# Side-chain replacements in a minibinder for a PadR family regulator

The target was a PadR family transcriptional regulator from Bacillota.

Target sequence: MYKNERNRQFPSKLSTTSFVKLYILHLLTEKSYYGNEIIDEIKSRLNNKWEPSPGMIYPLLRELEDNNYIHGWWQEPDKRSIRHYKITDIGYEHYKKIKLLYHSSLEDSLTIIKNTLKDIYKSK

Starting binder sequence: MSYAKPLNQVKGMVAKASQQTDPKTAIKKVEFAMWFLGDVGAKYIEEFSPEVKKAYEDFLALQYDQGQTGKYTFDELAKATLDFVSKLENQ

Predicted structure:
Amino acid sequence: MYKNERNRQFPSKLSTTSFVKLYILHLLTEKSYYGNEIIDEIKSRLNNKWEPSPGMIYPLLRELEDNNYIHGWWQEPDKRSIRHYKITDIGYEHYKKIKLLYHSSLEDSLTIIKNTLKDIYKSK
Amino acid sequence: MSYAKPLNQVKGMVAKASQQTDPKTAIKKVEFAMWFLGDVGAKYIEEFSPEVKKAYEDFLALQYDQGQTGKYTFDELAKATLDFVSKLENQ
Repeated sequence: MYKNERNRQFPSKLSTTSFVKLYILHLLTEKSYYGNEIIDEIKSRLNNKWEPSPGMIYPLLRELEDNNYIHGWWQEPDKRSIRHYKITDIGYEHYKKIKLLYHSSLEDSLTIIKNTLKDIYKSK
Repeated sequence: MSYAKPLNQVKGMVAKASQQTDPKTAIKKVEFAMWFLGDVGAKYIEEFSPEVKKAYEDFLALQYDQGQTGKYTFDELAKATLDFVSKLENQ
């Protein structure tokens, strides 16, 4: 987790890298993907409101693979530019743990946003 | 062009990699840029001219060789990456 930098970051109880790792594992429980496809899918699932950068995603994929949470393979030599991933059994168990651990952090982040909207913008 | 944003992202990644004082860290970061550029190329390959397709294949071969051998310097990897970006920008 990077240092907490108050002056540039949206208030959140979950770090961006933790959020993205959770989402990568979530997507990979559904099917296999490759790196750029994961970026596009996260963006789509978040209604185009946000996407991880390639500079964030690719190191995180390497980290998850090095930890044996995901398994990657290159397509045949004529498709070797694309590395596909699927979640491993160890990765799925890790996913279940972090899904549980991060739930309250996501709920707290939601409360911060809702109270801000209610207080400043009088939304319901 | 449809891939202008990804190409700017690749250039940014290479620039950030060049700021690393540890050569091994710089090489790792440029390798991530190359990996992303490879994926961008795969997404848009049907739009490539034969000349650009050849450049893409040469880039991928270099990326693979670096992964197998680790023999290239940062400057060699960065130049190869930015040369291919330039090919795409000028297509």

All structures and binding effects described here were computed and would still need testing by experiment.

## Trial 1: D39N

Replacement D39N, in binder helix 2, was predicted to impair binding severely relative to the starting design, the initial reference. D39 had rested against target Y34, N36 and Y58, hydrogen bonding to Y58 and the backbone of N36. The variant could not be placed reliably on the target. Because asparagine is nearly the same shape, the loss probably reflected a need for the charged carboxylate, a strong hydrogen-bond acceptor.

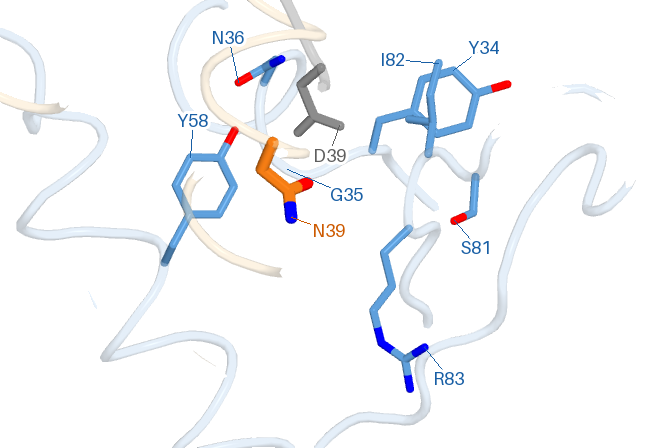
Binder replacement D39N (old side chain gray, new orange) among target residues (blue) including Y34, G35, N36 and Y58. The close-ups each come from a single predicted structure, whose polar contacts are dashed; a bond that most other predictions lack is treated as absent in the text.

## Trial 2: F84L

F84L, in helix 4, left predicted binding essentially unchanged. Neither side chain made lasting contact with the target, so this hydrophobic exchange apparently mattered little to the interface. It was not retained.

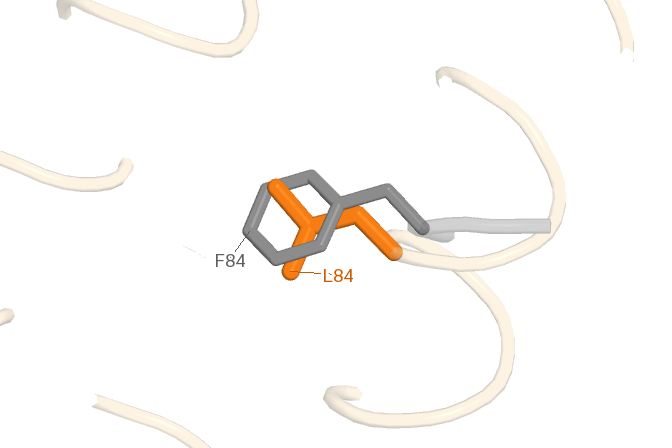
F84L, with no target residue near enough to be drawn.

## Trial 3: K5R and L60H

Together, K5R in helix 1 and L60H in helix 3 were predicted to impair binding greatly. Binder K5 had formed a salt bridge with target E51, close to the like charge of target K43, while L60 lay against target S81. Arginine preserved the charge and histidine introduced a polar ring, but no dependable complex emerged to show which was responsible.

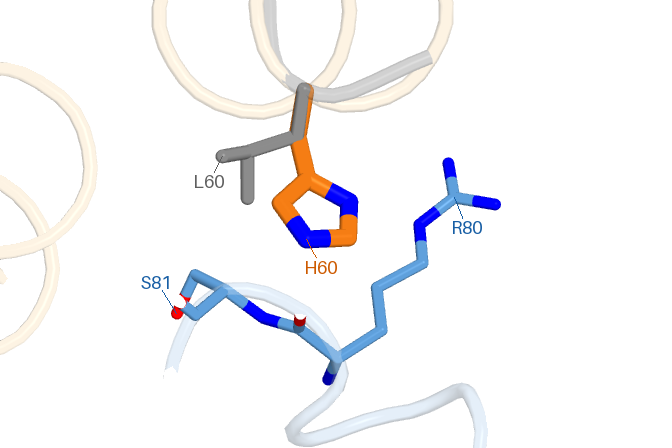
L60H laid onto the reference pose, beside target R80 and S81.

## Trial 4: K5L and Y56F

Pairing K5L with Y56F in helix 3 was also predicted to impair binding sharply, and left the binding mode uncertain. Leucine could not maintain the salt bridge to target E51, whereas binder Y56 had no persistent target contact to lose. The missing charge was a plausible cause, although an effect of Y56F within the binder could not be excluded.

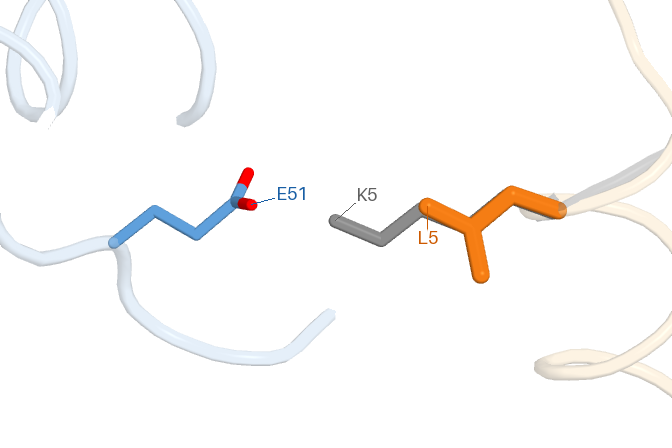
K5L superimposed on the reference pose, with target E51.

## Trial 5: D39A

A large impairment of binding was predicted for D39A. Alanine lacks the atoms that had hydrogen bonded to target Y58 and the N36 backbone, and it fills less space. Either deficit could have explained why the variant found no well-defined position.

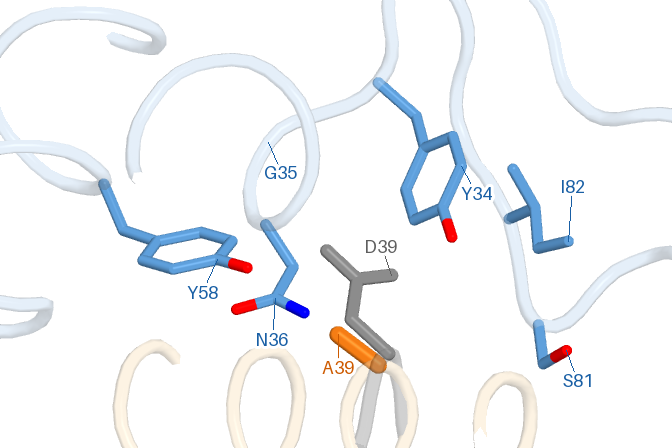
D39A overlaid on the reference pose, near target Y34, G35, N36 and Y58.

## Trial 6: D39L

D39L was likewise predicted to impair binding severely, with no reliable bound arrangement. Leucine offered bulk, but nothing to accept hydrogen bonds from the target backbone or Y58. Alongside the asparagine and alanine results, this suggested that the site depended on aspartate's chemistry more than its volume.

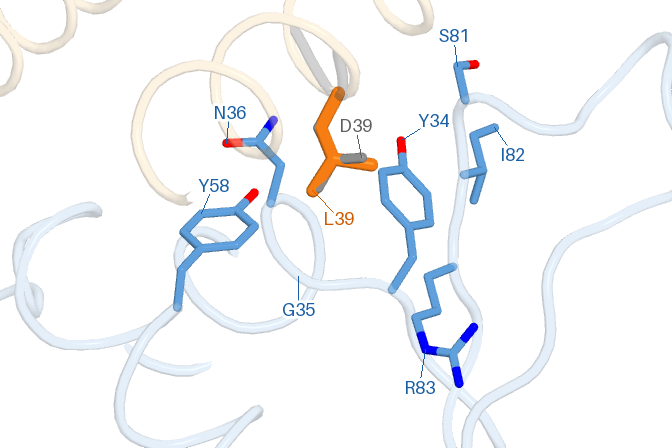
D39L laid onto the reference pose, with target residues including Y34, N36, Y58 and R83.

## Trial 7: A42R

In helix 2, A42R was predicted to impair binding. The alanine methyl group had touched target I82, and the arginine variant could not be positioned with confidence. A long, flexible, charged side chain may have been a poor partner for that hydrophobic residue.

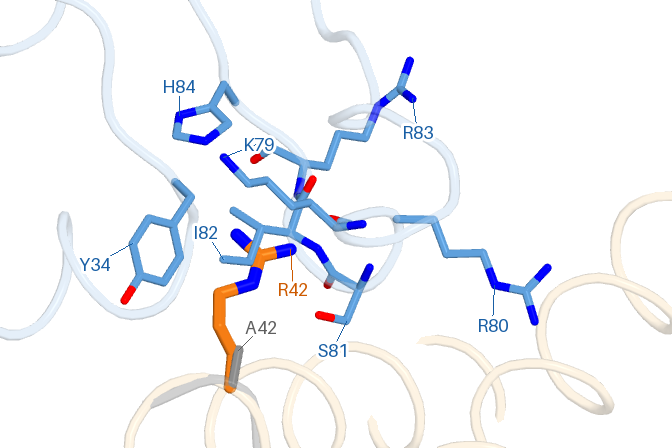
A42R superimposed on the reference pose, near target Y34, R80, I82 and R83.

## Trial 8: F36I and D39A

The helix 2 replacements F36I and D39A were predicted to impair binding greatly. Binder F36 had lain against target P54 and Y58, beside the hydrogen bonds of D39, and the variant gave no trustworthy complex. Since D39A alone had been very damaging, the trial revealed little about isoleucine at position 36.

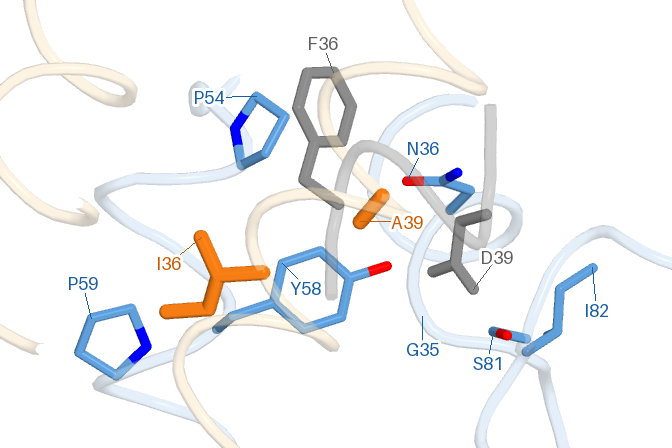
F36I and D39A, with target residues including N36, P54, Y58 and P59.

## Trial 9: K5E

The charge reversal K5E was predicted to impair binding strongly, so the starting design remained the reference. Glutamate put a negative charge where lysine had paired with target E51. Although the new complex was unresolved, exchanging attraction for repulsion was the likely explanation.

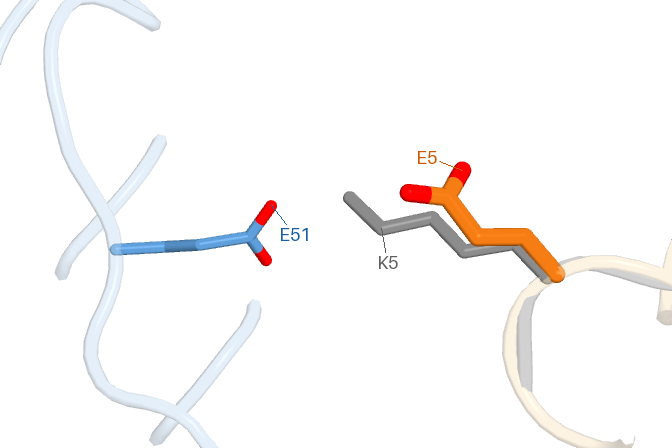
K5E overlaid on the reference pose, beside target E51.

## Trial 10: A42H

A42H was predicted to improve binding greatly, and this variant became the reference. Histidine kept alanine's contact with target I82 and also reached target Y34. Elsewhere, binder W35 gained contact with target W74, while binder M13 lost touch with target G55. A compact, largely neutral ring probably suited the aromatic and aliphatic surfaces of Y34 and I82 better than either the short alanine or the long, charged arginine.

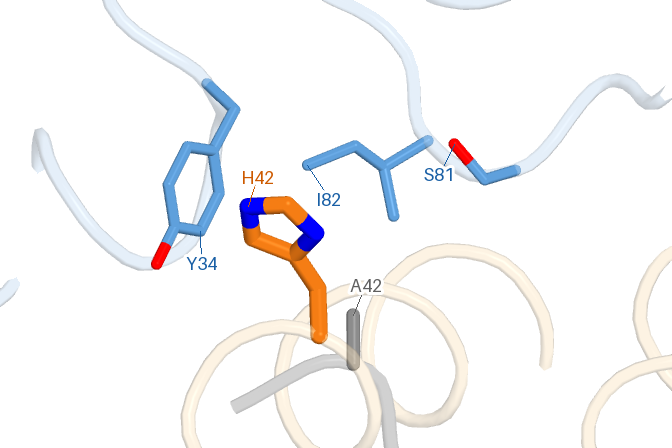
A42H, with target Y34, S81 and I82.

## Trial 11: F36Y and L60Y

Introducing F36Y and L60Y together was predicted to impair binding, and neither was kept. Y36 preserved phenylalanine's contacts with target P54 and Y58. Binder L60 touched target R80 in this reference, whereas Y60 spread across K79, R80 and S81 and hydrogen bonded to the S81 backbone. However, binder D39 lost a hydrogen bond that the reference made to the backbone of target G35. That disturbance may have outweighed the added contacts, though it could not be assigned to either tyrosine.

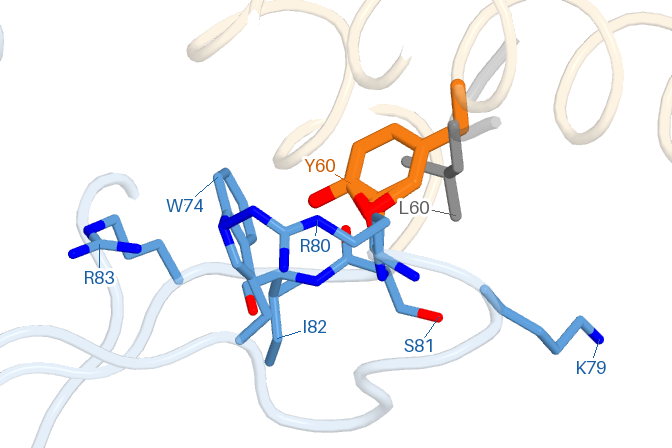
L60Y, with target residues including K79, R80 and S81.

## Trial 12: K28R and G67A

With K28R in helix 2 and G67A in helix 3, binding was predicted to improve, and both were carried into the new reference. Neither lysine nor arginine at position 28 engaged the target steadily, but A67 met target W74, where glycine had made no stable contact. Alanine adds a methyl group that can rest on an indole ring, and generally stabilizes helices relative to glycine. Both effects were plausible, but the trial did not separate the replacements.

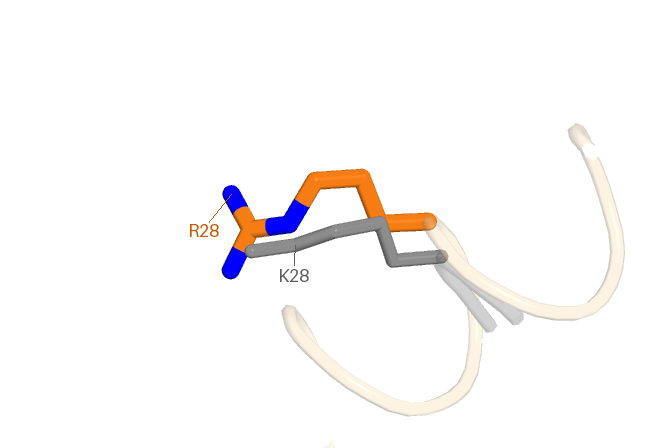
K28R, with no target residue within drawing distance.

## Trial 13: I45V and Q68G

Combining I45V in helix 2 with Q68G in helix 3 was predicted to impair binding severely. Binder I45 had no sustained target contact and Q68 only grazed target W74, so the contacts did not explain why the binding mode became uncertain. The smaller valine might have loosened the binder's own packing, or glycine might have destabilized helix 3.

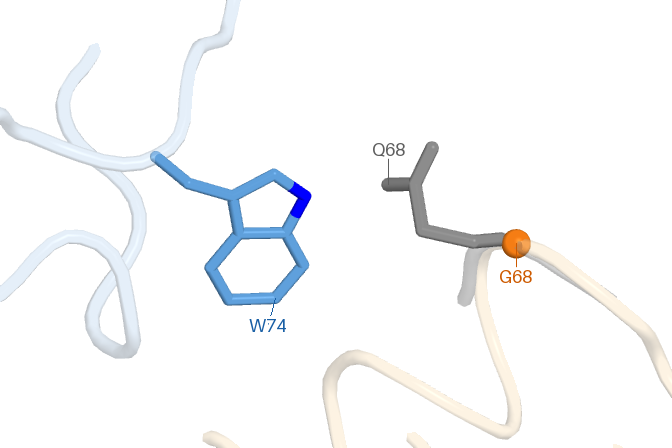
Q68G laid onto the reference pose, near target W74.

## Trial 14: L60E

On its own, L60E was predicted to impair binding greatly. Leucine had leaned against target S81, but glutamate found no steady partner and the binder shifted. Binder F36 parted from target N36, binder Q63 left target W74, and D39 lost its hydrogen bond to the target G35 backbone. The cost of burying a charge at position 60 may have displaced the wider interface.

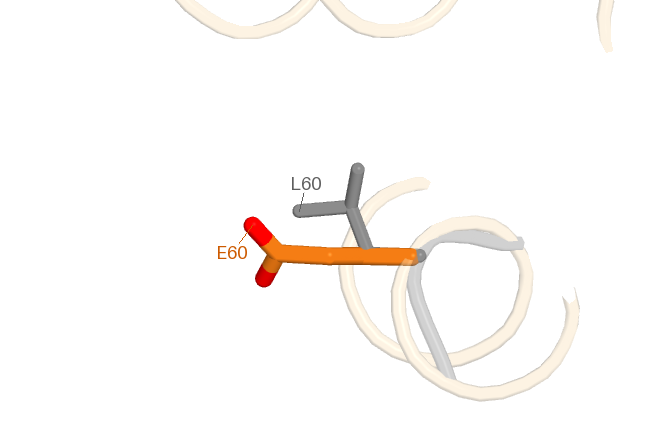
L60E, with the old binder laid onto the new pose and no target residue close enough to be drawn.

## Trial 15: F36L

Predicted binding was heavily impaired by F36L. The phenylalanine had contacted target N36, P54 and Y58, and no convincing placement was found for the leucine variant. Hydrophobicity alone therefore seemed insufficient, and this site probably needed the breadth of an aromatic ring.

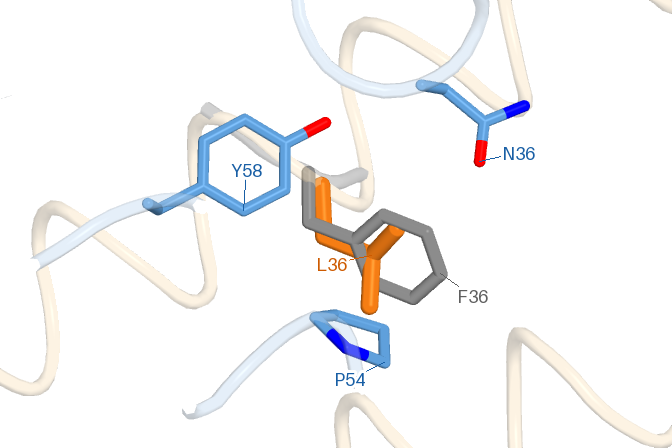
F36L superimposed on the reference pose, with target N36, P54 and Y58.

## Trial 16: F84L

Repeated on the current reference, F84L was predicted neither to improve nor to impair binding appreciably, and was not adopted. Position 84 again had no lasting target contact. Binder Y64 gained contact with target D78 and binder F36 lost contact with target N36, with little apparent net effect.

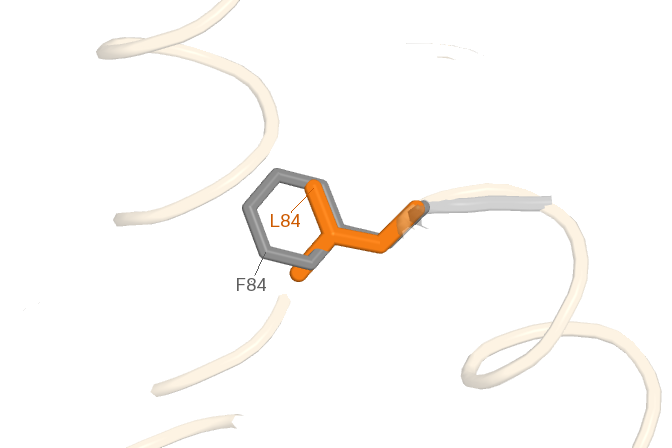
F84L, with no target residue lying close enough to appear.

## Trial 17: F32L

F32L, in helix 2, left predicted binding about the same, and the reference stood. Leucine retained the contacts with target Y58 and P59 but not R62, which binder R28 now touched. Binder M13 regained target G55, while binder F36 lost target N36. Position 32 appeared to tolerate a smaller hydrophobic side chain, perhaps because its neighbours compensated.

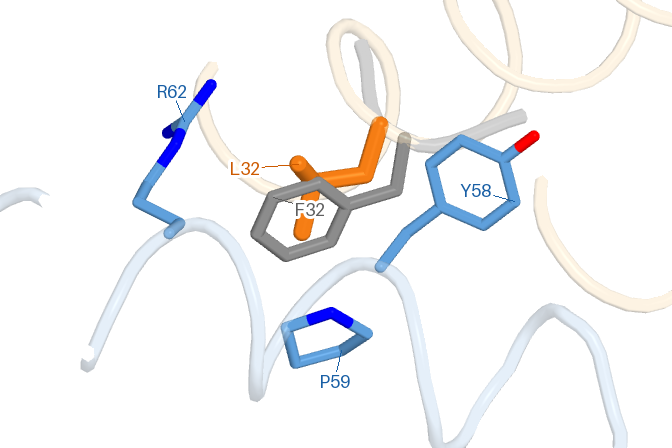
F32L, with target Y58, P59 and R62.

## The best design and the target's preferences

The best design came from trial 12 and carried K28R, A42H and G67A, which together were predicted to improve binding greatly over the start.

Final binder sequence: MSYAKPLNQVKGMVAKASQQTDPKTAIRKVEFAMWFLGDVGHKYIEEFSPEVKKAYEDFLALQYDQAQTGKYTFDELAKATLDFVSKLENQ

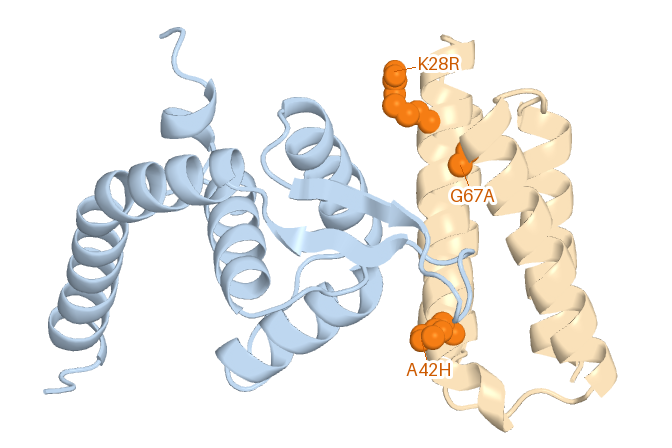
The final complex, with the target pale blue, the binder pale orange and the side chains introduced by K28R, A42H and G67A as orange spheres.

The predictions favored an interface centred on binder helix 2, with F32, W35, F36 and D39 gathered around target Y58. Aspartate was preferred at 39, where it hydrogen bonded to that tyrosine and the target G35 and N36 backbone. Phenylalanine was preferred at 36, either phenylalanine or leucine served at 32, and histidine at 42 spanned target Y34 and I82.

Around this core, the models favored lysine at binder position 5 opposite target E51, and leucine at 60 beside target S81. Binder Q63, Y64 and A67 lay against target W74, binder Q9 and M13 met target P54, and binder K43 paired with target D40, although none of these was varied alone.

The predictions argued against removing the carboxylate at 39, exchanging the ring at 36 for leucine, placing arginine at 42, or putting glutamate at 5 or 60. They also disfavored the combinations that put histidine or tyrosine at 60 or glycine at 68, where the individual causes remained unresolved.